The target is a Bet v I/Major latex protein domain-containing protein from Pteridaceae.

Target sequence: MEVGGKVECAVAAKRMWKAAFEDGHTCMPKAVTHAISHVSYDGPGFSQGSLRTIHLHRSYAEHLSQEQHPQHVVYHVKEQLEKVDPQNFKMKGKFLEGGFLNILVKKYTQSVHIEGTSPNTCIVHWYVEYEALSEEHQAHILTVFQELVPLGYKAIESYLLSHDDYKE

Starting minibinder sequence: SRSRRLSRVIEESLRVPRAVLRYLERGEELEPDPGDSPLVRRAFDLLRDIFRRRDERSAPLPALLGAVFVDFQARLAQAVAD

All structures and effects on binding described here are computed predictions, not measurements.

Introduced into the starting binder, L21A+R42M+A74S+V80K is a predicted setback for binding. In the parent, Leu21 rests on target Leu151, Arg42 hydrogen-bonds to target Gln66, and Ala74 and Val80 meet target His69 and His137, respectively. Alanine offers less hydrophobic surface and methionine lacks arginine's donor groups, but the variant cannot be placed reliably, so no individual cause is established.

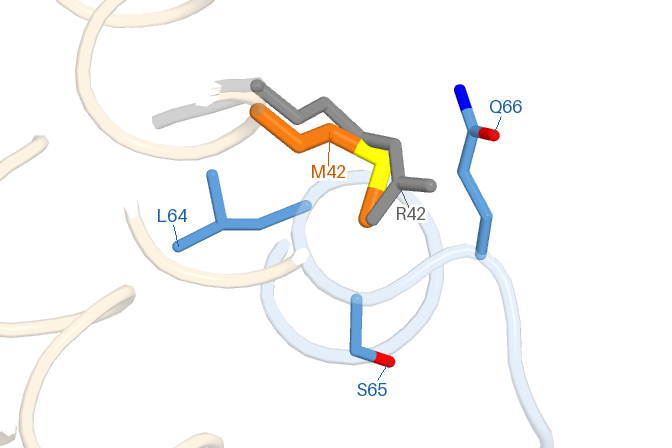
R42M near target Leu64, Ser65 and Gln66, with the variant laid onto the parent's pose, the old side chain gray, the new one orange and target residues blue. Dashes in these pictures mark polar contacts in a single prediction; the discussion ignores those that don't recur across predictions.

The binding outlook for I10F+R18K is likely negative. Both mutations lie in helix 1, where the parent's Ile10 contacts target His140 and Arg18 forms a salt bridge with target Glu147. Phenylalanine adds a rigid ring, while lysine keeps the charge with a shorter reach. No dependable complex emerges to distinguish their effects.

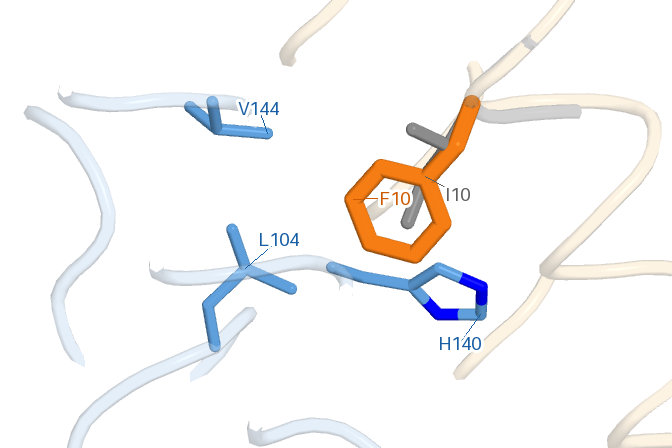
I10F with target Leu104, His140 and Val144.

With P17M+S58N+L65F+A77N, the binder is expected to bind better, and this variant becomes the parent. In helix 3, Leu65 reaches only target Leu151, whereas Phe65 spreads across Leu148, Leu151, Gly152 and Ala155. The small glycine and alanine plausibly leave room for a ring against this target helix. Binder Met17 keeps proline's contact with target Leu148 but loses Leu151, Asn77 exchanges target His72 and Ile103 for Val73, and loop position 58 still has no stable partner. Phe65 is an attractive explanation, although the gain belongs to the whole set.

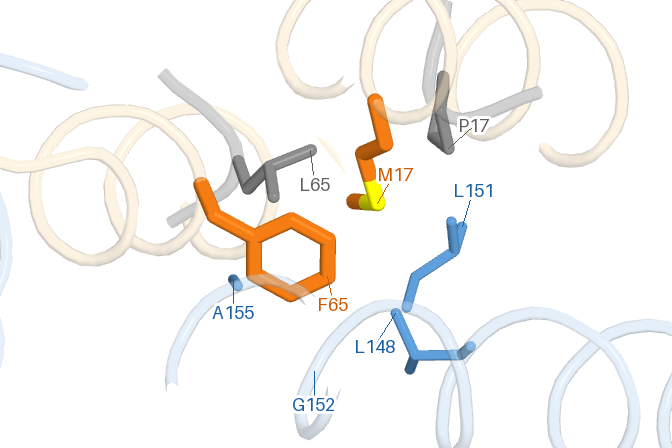
L65F and P17M with target Leu148, Leu151, Gly152 and Ala155.

The modelled interaction of M17E+A63K+F65L+V80G loses strength against the parent. This variant removes the Phe65 ring and the Val80 side chain, which touches target Ile103. It also introduces charges at binder Met17 and Ala63, which lie against target Leu148 and Val32. Each change could weaken a nonpolar contact, though the resulting arrangement is too uncertain to show which matters.

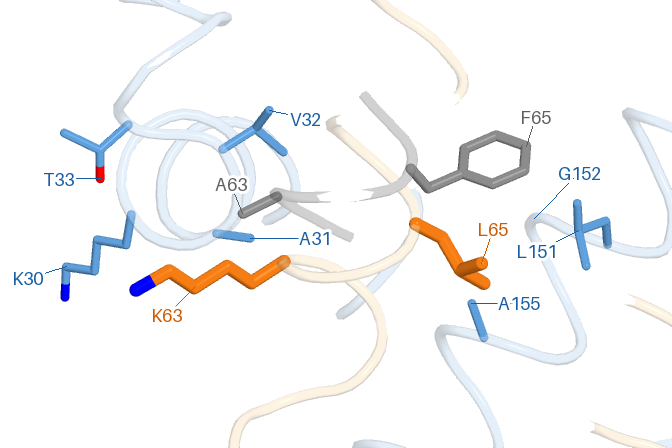
F65L and A63K with target Lys30 to Thr33, Leu151, Gly152 and Ala155.

Against the parent, L46E+P60A+L61V+Q73N is predicted to be roughly equivalent and is not retained. In helix 2, Leu46 lies against target His63 and Leu64; Glu46 keeps Leu64 and hydrogen-bonds to Tyr60 and His63. In helix 3, Ala60 gives up a faint contact with target Ala31, Val61 loses target Ala155 and Ser158, and the shorter Asn73 loses the hydrogen bond to the target's Val74 backbone. Gains and losses may offset each other.

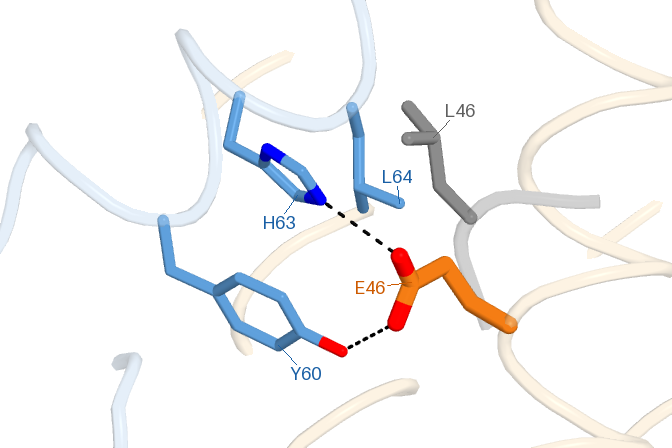
L46E with target Tyr60, His63 and Leu64.

Introduced alone, V70L is a neutral change for predicted binding, and the parent stays. Binder Val70 sits among target Leu56, Ala61 and Tyr75. Leucine keeps the first two and trades Tyr75 for Ala35 and Tyr60. This largely nonpolar site appears to accept a longer aliphatic side chain without rewarding it.

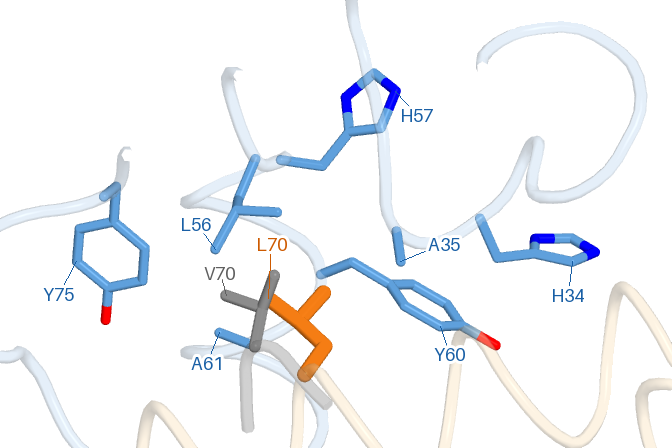
V70L with target His34, Ala35, Leu56, His57, Tyr60, Ala61 and Tyr75.

For E56I+P62I+A74N+L76Y, the computed binding outlook is strongly negative. The parent's loop residue Glu56 has no lasting target contact, but Pro62 touches target Ala31, Ala74 touches His69, and Leu76 lies against Phe100 and Ile103. All of these helix 3 positions become bulkier, and tyrosine brings a hydroxyl to a hydrophobic patch. Crowding is possible, but there is no trustworthy model of the complex to confirm it.

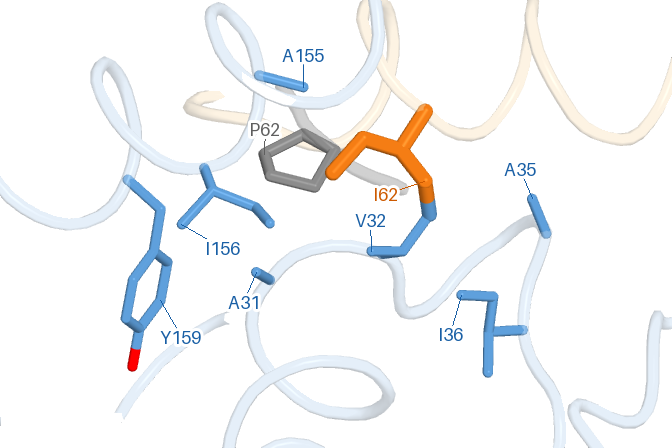
P62I with target Ala31, Val32, Ala35, Ile36, Ala155, Ile156 and Tyr159.

If P62T+D71N is made, the binder is expected to bind worse. Thr62 keeps proline's contact with target Ala31, adds a hydrogen bond to its backbone and reaches Val32. Asn71 touches target Leu64 just as aspartate does. These contacts do not explain the decline. One possibility is that proline's rigidity helps organize the beginning of the binder's helix 3.

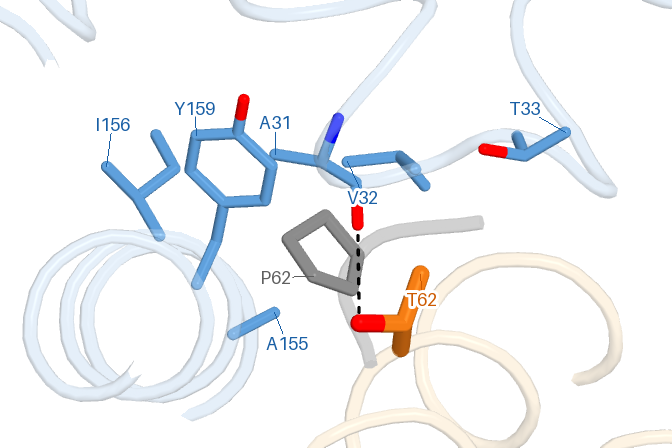
P62T with target Ala31, Val32, Thr33, Ala155, Ile156 and Tyr159.

The R18M+N77F variant loses much of the parent's predicted binding strength. Methionine could mimic the nonpolar contact of binder Arg18 with target Leu151, but it cannot form the salt bridge with Glu147. Phenylalanine meanwhile replaces the compact, polar Asn77 beside target Val73. The binding geometry is unresolved, leaving lost charge pairing and excess bulk both plausible.

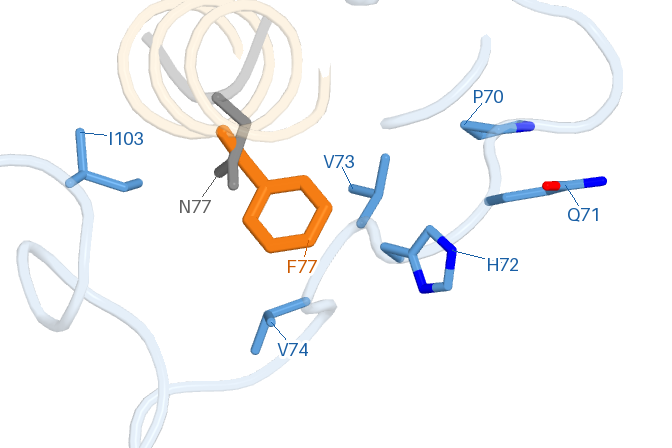
N77F with the target segment Pro70 to Val74 and Ile103.

Compared with the parent, E25D+L64I+D71S+F72Y is computed to be far weaker. In the parent, Glu25 lies near the like-charged target Glu157, Leu64 grazes target Tyr60, Asp71 touches target Leu64, and Phe72 nestles against target Phe100 and Val144. A tyrosine hydroxyl could be costly in that last, hydrophobic setting, but it is not tested alone and the variant has no credible placement.

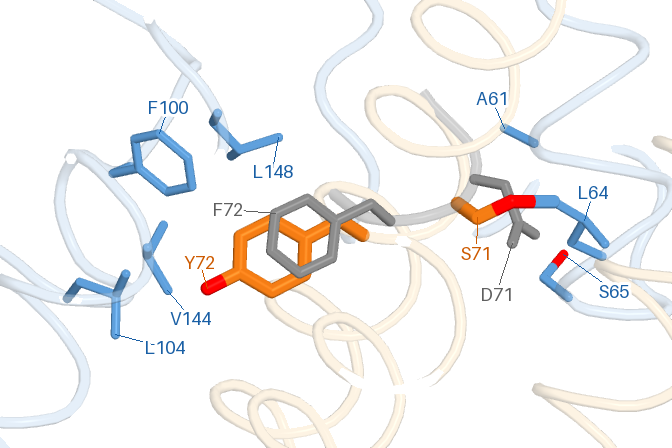
F72Y and D71S with target Ala61, Leu64, Ser65, Phe100, Leu104, Val144 and Leu148.

Introduced into the parent, L14F+P62Y+A74K+V80D is a large predicted setback. Aromatic rings replace binder Leu14, beside target Glu147, and Pro62, beside target Ala31. Lysine replaces the small Ala74 next to target His69, and aspartate replaces Val80 against the nonpolar target Ile103. Both bulk and poorly accommodated charge may contribute, although no reliable structure is obtained.

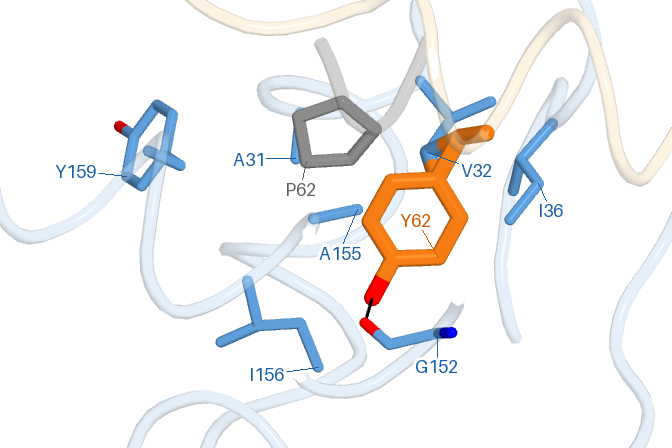
P62Y with target Ala31, Val32, Ile36, Gly152, Ala155, Ile156 and Tyr159.

The outlook for binding with R18T+A59Q+P60W+V70I is likely negative. Thr18 only brushes target Glu147, losing arginine's salt bridge and its contact with Leu151. Neither Gln59 nor Trp60 finds a steady partner, and Ile70 trades target Tyr75 for Ala35 while keeping Leu56 and Ala61. A new hydrogen bond from binder Asn58 to target Ser158 does not rescue the variant. The missing salt bridge is a reasonable suspect, since every variant replacing Arg18 fares worse, though each carries other mutations.

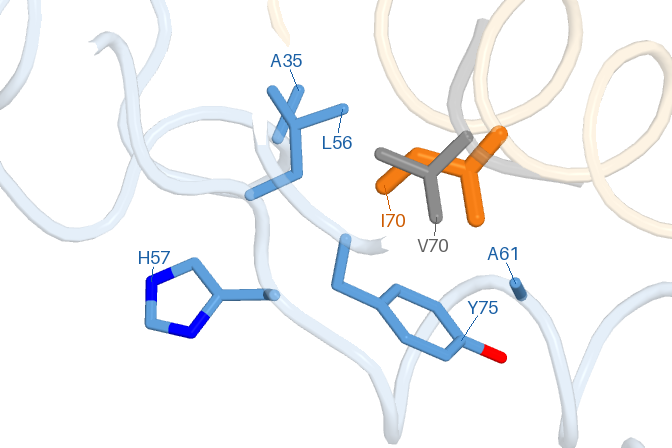
V70I with target Ala35, Leu56, His57, Ala61 and Tyr75.

With D71L, the binder is expected to bind about equally well, so the parent is kept. Leu71 contacts target Leu64 as aspartate does, and binder Ala74 gains a contact with target Ala61. Neither charge nor hydrophobicity seems decisive here, which suggests that the accompanying mutations drive the earlier declines with D71N and D71S.

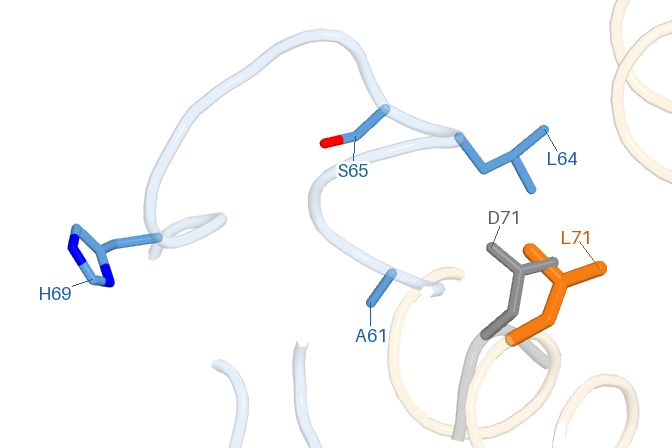
D71L with target Ala61, Leu64, Ser65 and His69.

The L21R variant gains greatly in predicted strength and becomes the parent. Binder Leu21 lies against target Leu151 and Lys154, whereas Arg21 turns to Glu147 and forms a salt bridge. Toward the start of helix 1, binder Ser3 and Ser7 gain hydrogen bonds to target His137, while Leu46 in helix 2 loses target His63. This single mutation accounts for the improvement, probably because a long, positive side chain complements Glu147 and settles helix 1 along the target. The earlier alanine at this position offers no such pairing.

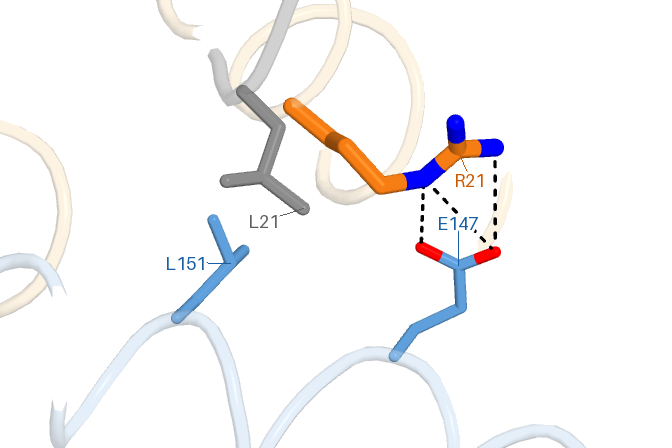
L21R with target Glu147 and Leu151, with the old binder laid onto the new pose.

Against this parent, E11N+Q78N is predicted to be about equivalent and is set aside. Asn11 preserves glutamate's hydrogen bond to target His140 but loses the accompanying packing. Gln78 only skims target Glu67 and His69, whereas Asn78 hydrogen-bonds to the former and rests against the latter. Binder Arg42 also gains a hydrogen bond to the target's Leu64 backbone. These polar rearrangements bring no evident net benefit.

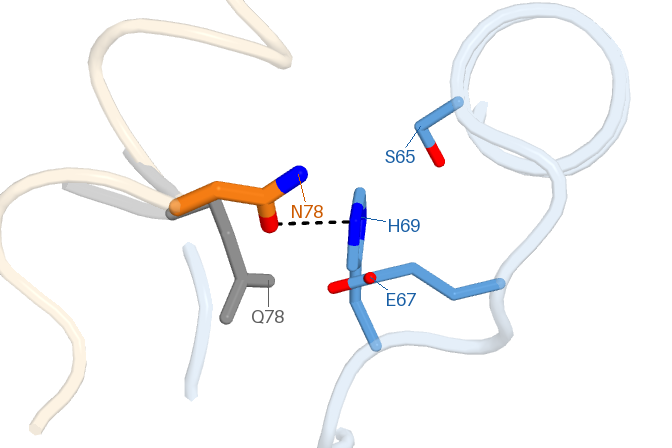
Q78N with target Ser65, Glu67 and His69.

Introduced together, L6I+V20L is a predicted improvement for binding and becomes the parent. Both helix 1 positions keep their partners, with Ile6 against target His137 and Leu20 against target Leu151. Binder Ala59 also gains a contact with target Ser158. The nearly unchanged contacts leave the gain largely unexplained. A closer fit or leucine's greater helix propensity relative to valine could contribute, but neither mutation is tested separately.

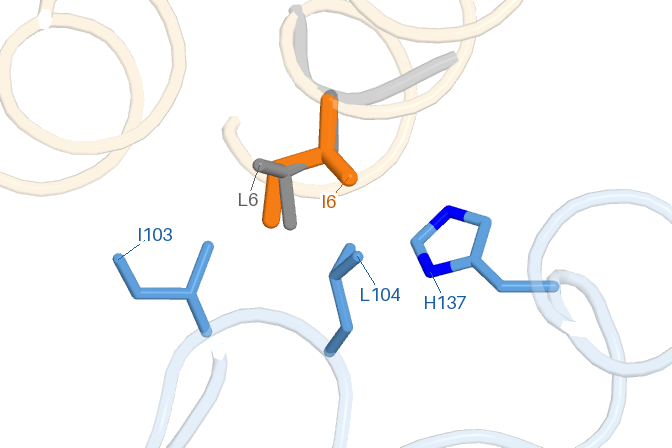
L6I with target Ile103, Leu104 and His137.

The predicted binding outlook for A67V is strongly negative. Ala67 in helix 3 lightly touches target Tyr60 and Leu64, while valine only grazes His34. Although a few contacts form elsewhere, hydrogen bonds from binder Ser3 and Ser7 to target His137 are lost, as is the Ala59 contact with target Ser158. These distant effects suggest that the branched side chain shifts how the binder sits. A position with little direct contact can evidently still need to be small.

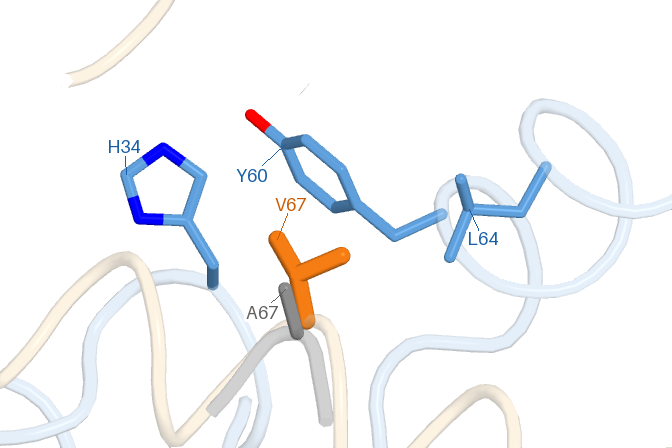
A67V with target His34, Tyr60 and Leu64.

If L61V+A74R is made, the binder is expected to bind far worse. Val61 keeps target Ala155 and Ser158 but loses Lys154. Arg74 gives up alanine's contact with target Tyr75 and hydrogen-bonds to Ser65. Binder Leu24 also loses target Lys154, and Ala59 and Pro62 lose target Ser158. Because L61V appears earlier in a neutral variant, and every variant enlarging Ala74 declines, arginine is the likelier cause, although the parents differ and neither mutation is isolated.

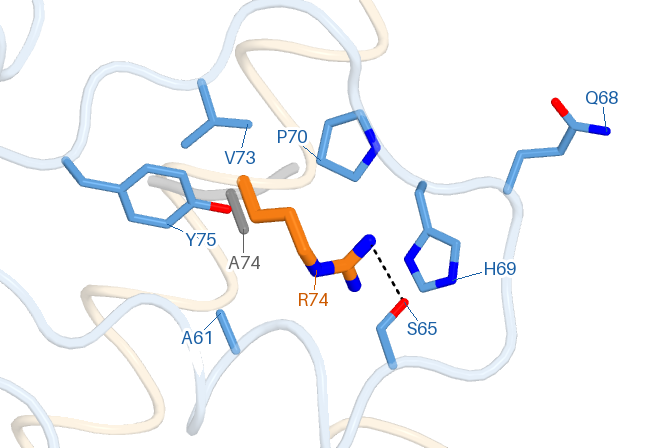
A74R with target Ala61, Ser65, Gln68, His69, Pro70, Val73 and Tyr75.

The best design overall carries L6I+P17M+V20L+L21R+S58N+L65F+A77N. Its interface is modelled with confidence, and its predicted binding is far better than that of the starting binder.

Final sequence: SRSRRISRVIEESLRVMRALRRYLERGEELEPDPGDSPLVRRAFDLLRDIFRRRDERNAPLPALFGAVFVDFQARLNQAVAD

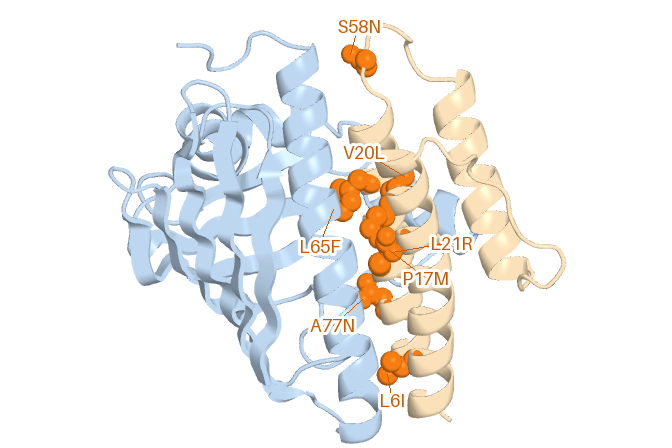
The final complex, with the target pale blue, the binder pale orange and side chains that differ from the start shown as orange spheres.

For this target, the predictions favor a binder whose helix 1 pairs long, positive side chains with target Glu147. Arg21 has the clearest support, and Arg18 shares the same partner. Along that helix, small polar Ser3 and Ser7 hydrogen-bond to target His137, while nonpolar Ile6, Ile10, Leu14, Met17 and Leu20 cover the target surface from His137 to Leu151.

On helix 3, the predictions favor a broad hydrophobic face. Binder Phe65 lies over target Leu148, Leu151, Gly152 and Ala155, Phe69 meets Leu56 and Leu148, Phe72 meets Phe100 and Val144, and Leu76 and Val80 cover Ile103. Position 70 accepts valine or leucine, and position 71 aspartate or leucine. Polar Gln73 and Asn77 bond to the target backbone at Gly99 and Val74, while Arg42 in helix 2 bonds to target Gln66.

The clearest thing to avoid is added bulk at binder Ala67, where even valine carries a large predicted cost. With less certainty, because the mutations come in combination, the predictions also disfavor enlarging Ala74, replacing Arg18 or Pro62, and placing charges or hydroxyls against the target's hydrophobic patches. New hydrogen bonds appear in neutral and weaker variants too, so they are a poor guide unless the surrounding fit is preserved.